The target is a bacterial zinc finger Ogr/Delta-type domain-containing protein.

Target sequence: MTKEESANCPHCGEQMLKWQPPPQNTWSEPFQYVCFNDDCSYYVEGWDYMEKTRKSKTSYRCRLNPRNNICDPIPVWTKHDLKDGIIE

Starting minibinder sequence: SLSRRERLYLAIRREFLRIAKRYNLPESEVKKLLREFREELENVEDNDPIHLKADAAFFIEDVHRLLMKYGIDPREARRELERVIQNFFAQ

Modelled complex:
Amino acid sequence: MTKEESANCPHCGEQMLKWQPPPQNTWSEPFQYVCFNDDCSYYVEGWDYMEKTRKSKTSYRCRLNPRNNICDPIPVWTKHDLKDGIIE
Amino acid sequence: SLSRRERLYLAIRREFLRIAKRYNLPESEVKKLLREFREELENVEDNDPIHLKADAAFFIEDVHRLLMKYGIDPREARRELERVIQNFFAQ
Repeated sequence: MTKEESANCPHCGEQMLKWQPPPQNTWSEPFQYVCFNDDCSYYVEGWDYMEKTRKSKTSYRCRLNPRNNICDPIPVWTKHDLKDGIIE
Repeated sequence: SLSRRERLYLAIRREFLRIAKRYNLPESEVKKLLREFREELENVEDNDPIHLKADAAFFIEDVHRLLMKYGIDPREARRELERVIQNFFAQ
């Protein structure tokens, strides 16, 4: 694996993981990057935000699209969500 | 003039209503999701794209769940709603 195949989370600076979207998603790229750092401020603050605004016990993680390097939220309901899609 | 939150709501509402008609989704379910989405957006500042995007992403998940409840493949609806969001924030 080359070091050119990594991306760092813009919110916490930790290395993001390659992640394969489930078949219901329609992004054309073969993978996305997702930040799985449980201490990431984006994720941590998301729990409080969602409780206050949607009255739900949910959050979101940073998902970065390698086509345009834009980070967008990807919903999670537990800290274990999405991990089935991690690509080594 | 309409606020950014109101324009986002209307853009998503327009597309979701087309989806709802295509699949003949129950009117009560459609109205419930739209009301909840509008209420959530009212708590977001107009210049807060992080949270506007988060609320929109969760709305897509609500639509996905509704379609699955009625045995409908969500892929086309997800694509259409994701495109609306992408286009909205590209302006």

All structures and effects on binding described here are computed from models of the complex, and none is measured.

What happens with H51->W, in the binder's third helix?

The variant is a far poorer predicted binder than the starting design. H51 lies against target Y49 and hydrogen-bonds to target Y60. Tryptophan may be too large for this spot, but the variant cannot be placed reliably on the target, so its contacts are unknown.

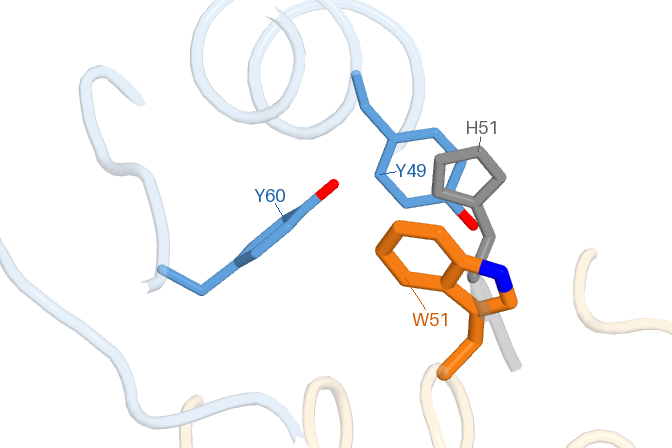
H51->W beside target Y49 and Y60, with the old side chain in gray, the new one in orange and target residues in blue. The close-ups each come from a single predicted structure, whose polar contacts are dashed; the description keeps to bonds found in a majority of the models.

How does K53->I, in the same helix, fare?

It underperforms in silico. Binder K53 forms a salt bridge with target D72 and rests on target P73. Isoleucine touches both but has no charge to offer the aspartate, which probably explains the decline. Binder F58 also loses contact with target W77.

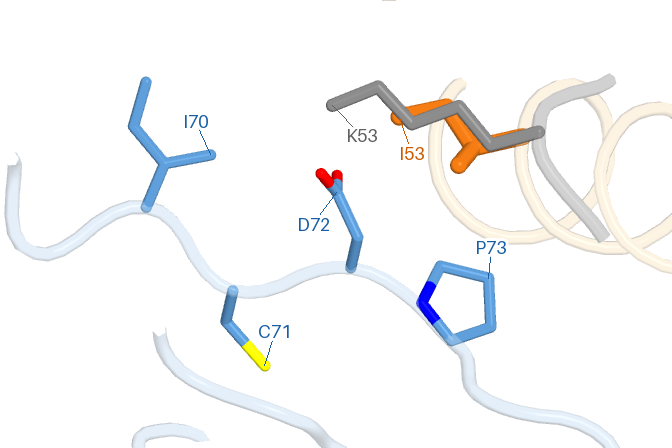
K53->I with target I70, C71, D72 and P73.

What comes of pairing E40->D in helix 2 with R65->Q in helix 3?

The score is about level with that of the start, which remains the current lead. Though shorter, aspartate keeps the salt bridge to target R54, and glutamine gives up only a glancing contact with target W77.

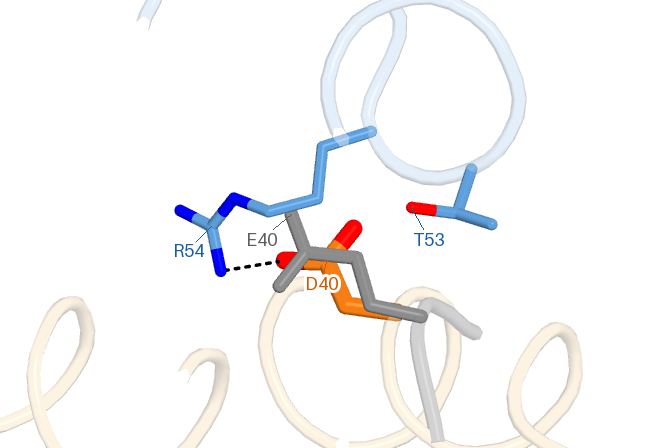
E40->D near target T53 and R54.

And if the substitution is K53->R?

The calculation strongly disfavors it. Arginine retains the positive charge that lysine presents to target D72, yet no dependable bound arrangement emerges. Charge alone seems insufficient, and the broad guanidinium group may fit poorly, though there are no contacts to confirm this.

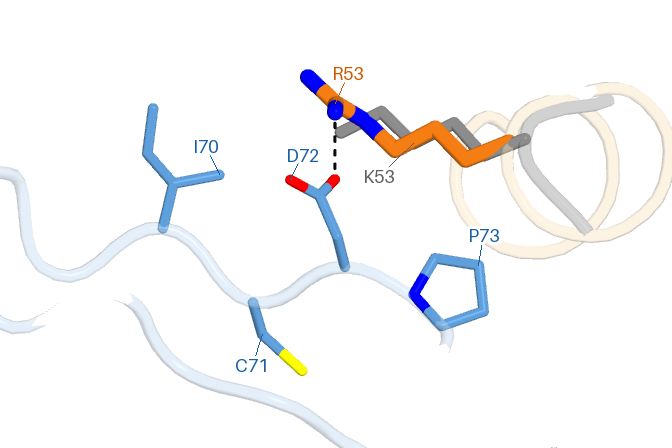
K53->R alongside target residues I70 to P73.

What does A54->V do in helix 3?

It gives a better predicted binder, which becomes the current lead. Alanine sits against target Y60 and P73, and valine keeps both while also reaching target Y49. Its extra methyl groups plausibly fill space among these rings. The gain comes even though binder H51 loses its hydrogen bond to target Y60, and binder A57 and F58 part from target P75 and W77, respectively.

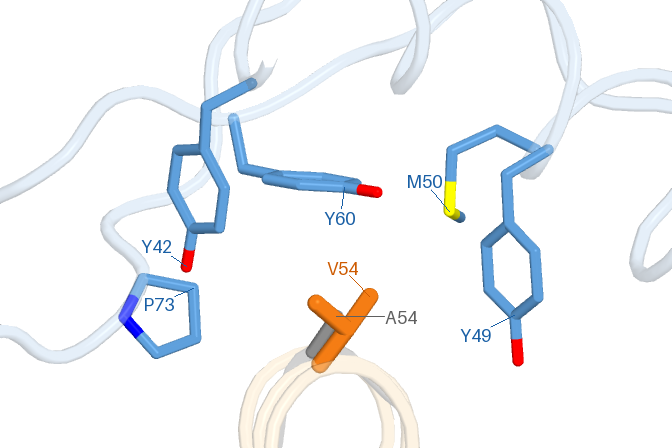
A54->V among target Y42, Y49, M50, Y60 and P73.

With V54 in the binder, what is the effect of F37->L in helix 2?

This step is computed to be roughly neutral and is not carried forward. Neither side chain has a lasting contact with the target, so the exchange of hydrophobic residues appears to matter little to the interface.

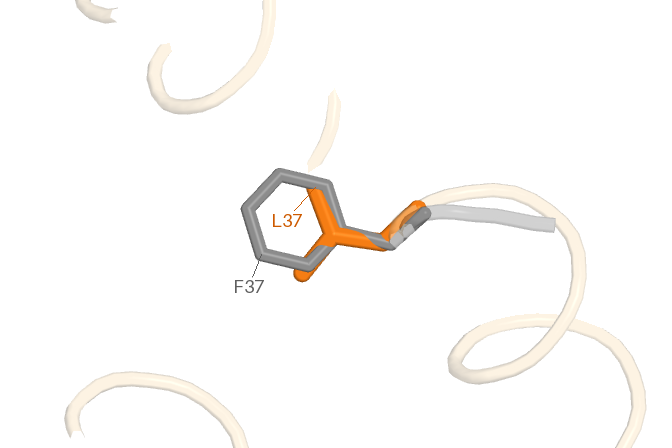
F37->L, with no target residue near enough to be shown.

How do E40->D and K53->L perform together?

The pair is inferior to the current lead by the score. Binder D40 again holds the salt bridge to target R54, whereas L53 keeps target P73 and loses the bridge to D72. Binder H51 regains its hydrogen bond to target Y60, and A57 its contact with target P75, without making up the difference. Earlier steps point to the missing lysine as the likelier cause.

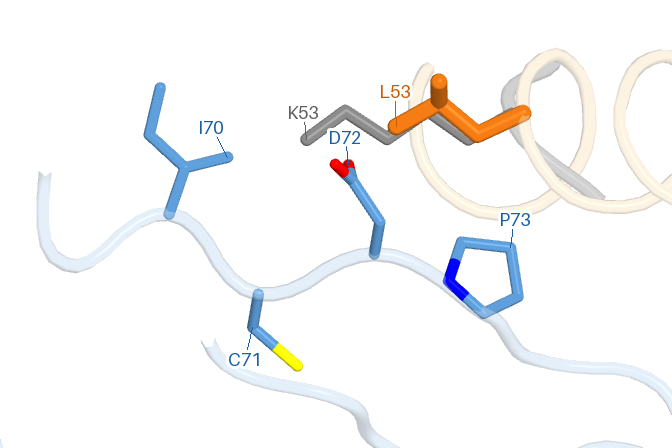
K53->L facing target C71, D72 and P73.

What about D55->H, in helix 3?

The calculation favors it, and it joins V54 in the current lead. Aspartate hydrogen-bonds to target Y49. Histidine preserves that bond and also lays its ring against target Y49 and R54, suggesting that the site suits a side chain that can both bond and pack. Elsewhere, binder A57 recovers target P75, while binder V54 loses touch with target Y49.

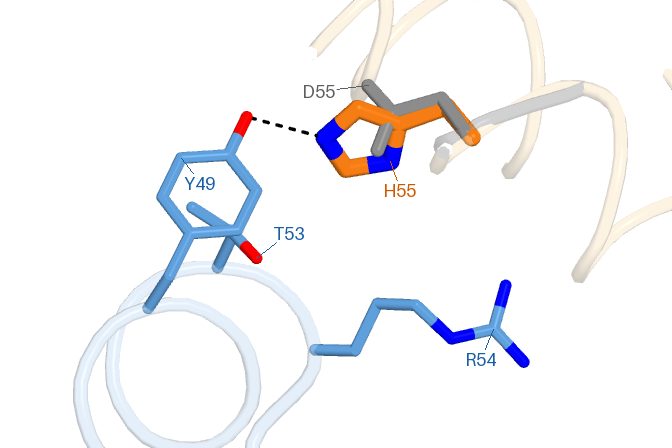
D55->H with target Y49, T53 and R54.

What follows from the neighboring helix 3 substitutions A57->M and F58->M?

Together they are computed to be unfavorable. Binder F58 nestles among target M50, R54, T58, Y60 and P75, of which methionine retains only M50 and R54. Binder position 57 shifts from target P75 to P73, and E61 loses target W77, although H55 picks up target T53. A flexible chain probably fills this site less well than an aromatic ring, but neither substitution is tested alone.

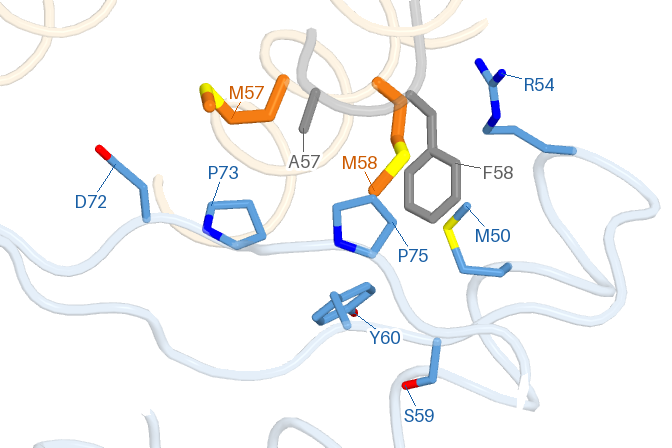
A57->M and F58->M amid target M50, R54, Y60, P73 and P75.

How does K53->I behave in a binder that carries V54 and H55?

It is a poorer predicted binder than the current lead. Here the lysine hydrogen-bonds to the backbone of target C71 as well as pairing with target D72. Isoleucine lies against target D72 and P73 but can make neither polar interaction, and binder A57 slips off target P75. The preference for lysine thus survives the changes around it.

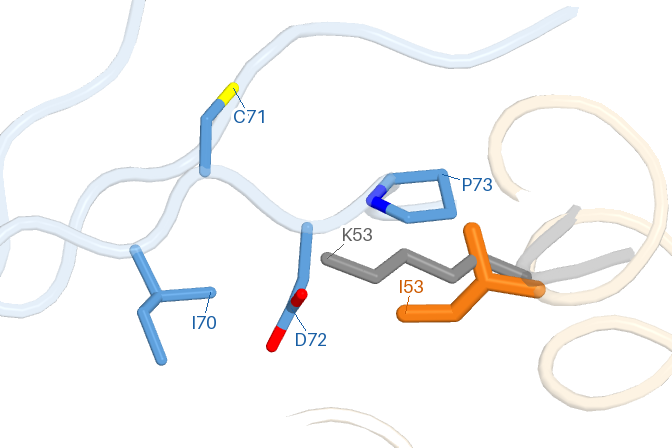
K53->I next to target I70, C71, D72 and P73.

What is the result of N43->Q in helix 2 plus I50->E in helix 3?

This design outperforms the current lead in silico and replaces it. Binder N43 has no persistent target contact at this stage, while the longer glutamine reaches target T53 and hydrogen-bonds to its backbone. Glutamate at binder position 50 keeps isoleucine's packing against target Y42 and adds a hydrogen bond to it. Binder R78 also comes to rest on target Q24. Either new bond could contribute, and this step does not separate them.

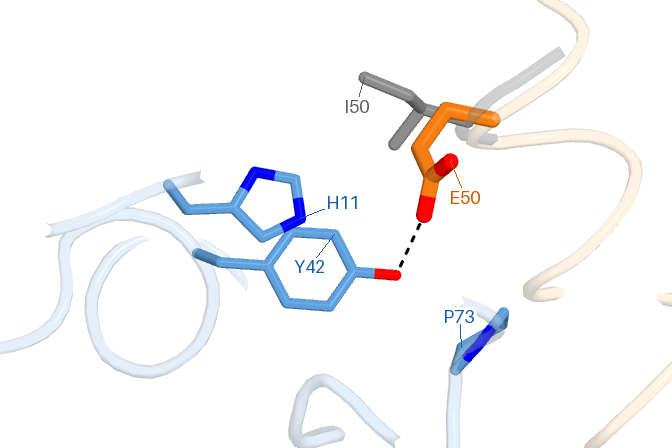
I50->E near target H11, Y42 and P73.

Where do D62->G in helix 3 and R79->K in helix 4 leave the design?

They leave it inferior by the score. Glycine removes the salt bridge from binder D62 to target R54, and lysine only grazes target T26, where arginine packs. Glycine also tends to destabilize helices, so it is a plausible cause, though not an isolated one. Renewed contact between binder H55 and target R54 does not compensate.

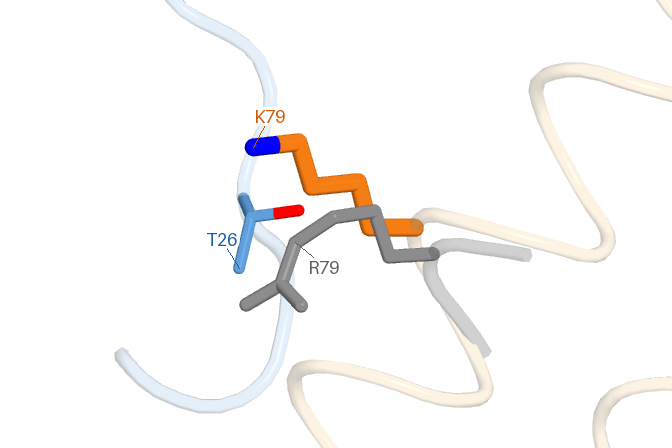
R79->K beside target T26.

What if V44->L, in a binder loop, is combined with H55->F?

The combination underperforms in silico by a wide margin. Valine and leucine alike just brush target Y49. Phenylalanine contacts target Y49, T53 and R54 but cannot form histidine's hydrogen bond to Y49. Binder R65 also ceases to sit near the like charge of target R54, to no evident benefit. Broader packing seems unable to replace the hydrogen bond, although the loop change may share the blame.

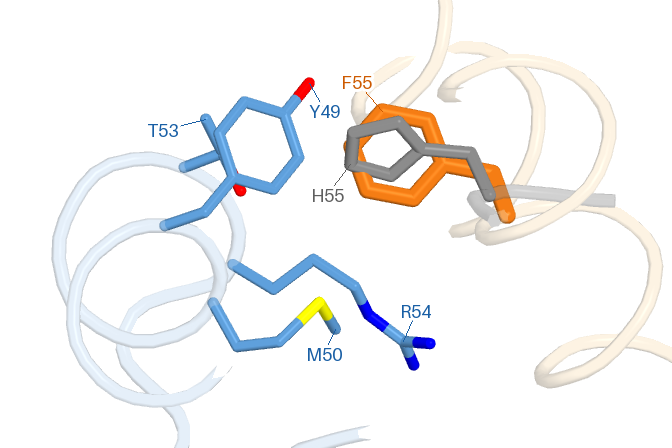
H55->F among target Y49, M50, T53 and R54.

How does the calculation treat H55->T with R65->A?

It disfavors the pair. Threonine hardly reaches target Y49, so both the packing and the hydrogen bond of histidine disappear. Alanine removes a positive charge near target R54, which might be expected to help. That suggests the cost lies at binder position 55, where being polar may not be enough without the reach.

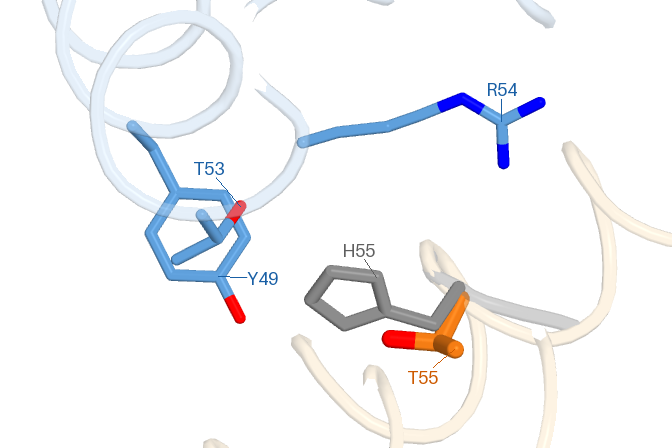
H55->T with target Y49, T53 and R54.

What do Q43->L and R79->Q bring?

The variant is about as good a predicted binder as the current lead, which stays in place. Leucine still leans on target T53, without the backbone hydrogen bond, and glutamine maintains the contact with target T26. Binder R75 gains target P23 and T26, and binder R65 is no longer close to target R54, with little net effect.

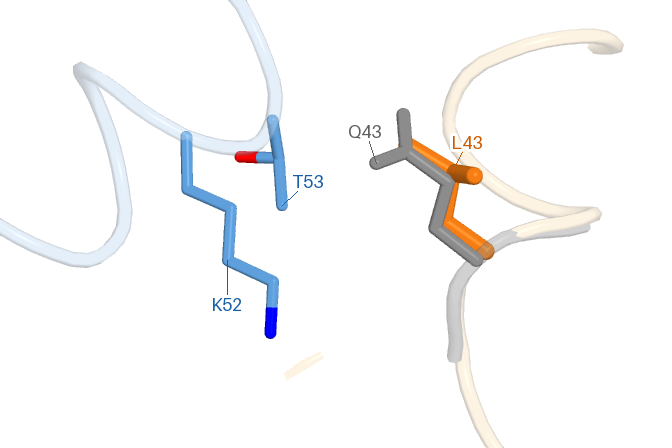
Q43->L by target K52 and T53.

And Q43->L by itself?

It is essentially tied with the current lead by the score and is not adopted. Contact with target T53 persists while the hydrogen bond goes, so that bond looks dispensable. This hints that I50->E matters in the earlier paired gain, although packing against target T53 could also contribute.

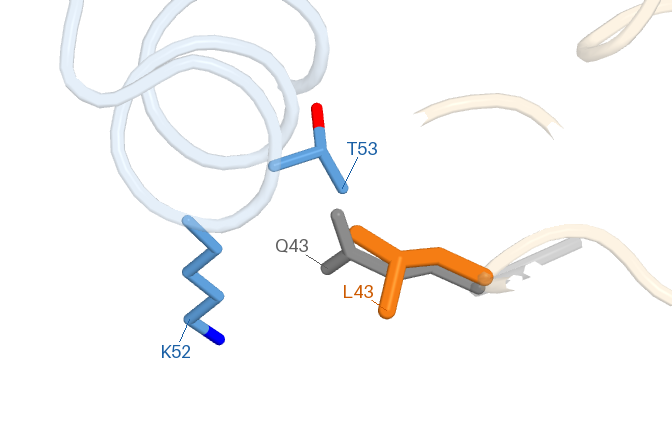
The single substitution Q43->L with target K52 and T53.

What does E82->A, in helix 4, change?

The calculation shows no real preference, and the binder keeps E82. This glutamate hydrogen-bonds to target T26 in the starting design, but in the current lead it merely skims target T26 and W27. Alanine has no regular contact there, and apparently little is lost.

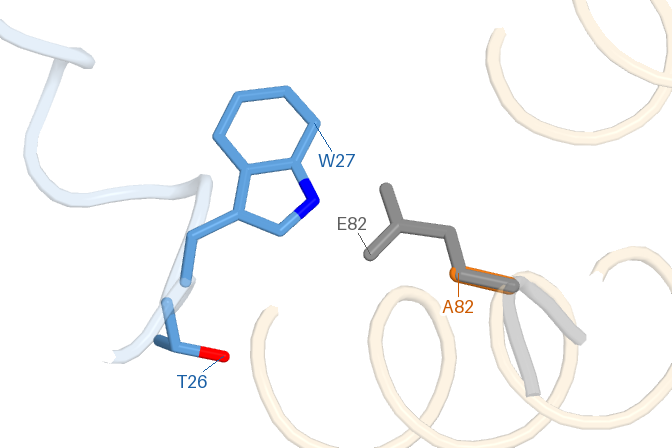
E82->A near target T26 and W27.

Which design stands highest overall?

It is the one carrying N43->Q, I50->E, A54->V and D55->H, a far better predicted binder than the start, with a confidently modelled interface.

Final sequence: SLSRRERLYLAIRREFLRIAKRYNLPESEVKKLLREFREELEQVEDNDPEHLKVHAAFFIEDVHRLLMKYGIDPREARRELERVIQNFFAQ

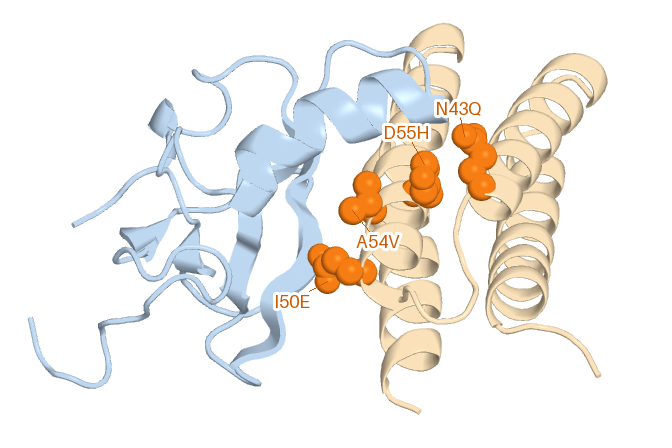
The whole final complex, with the target in pale blue, the binder in pale orange and the side chains that differ from the start as orange spheres.

What does this target want from a binder?

The predictions favor an interface carried by binder helix 3, with hydrophobic packing supported by well-placed polar groups. Valine is preferred to alanine at position 54, against target Y60 and P73, and aromatic F58 appears to suit the adjoining patch around target M50 and P75. The target's tyrosines seem to reward partners that both pack and hydrogen-bond, as binder H55 does with Y49 and binder E50 with Y42. Lysine is the best residue tried at binder position 53, opposite target D72. Acidic side chains at binder positions 40 and 62 pair with target R54, and either glutamate or aspartate appears to serve at 40. Binder positions 37, 43 and 82 tolerate some change.

The predictions argue against tryptophan at binder position 51 and against arginine or aliphatic residues at 53. With less certainty, because the evidence comes from paired substitutions, they also discourage phenylalanine or threonine at 55, methionines at 57 and 58, and glycine at 62.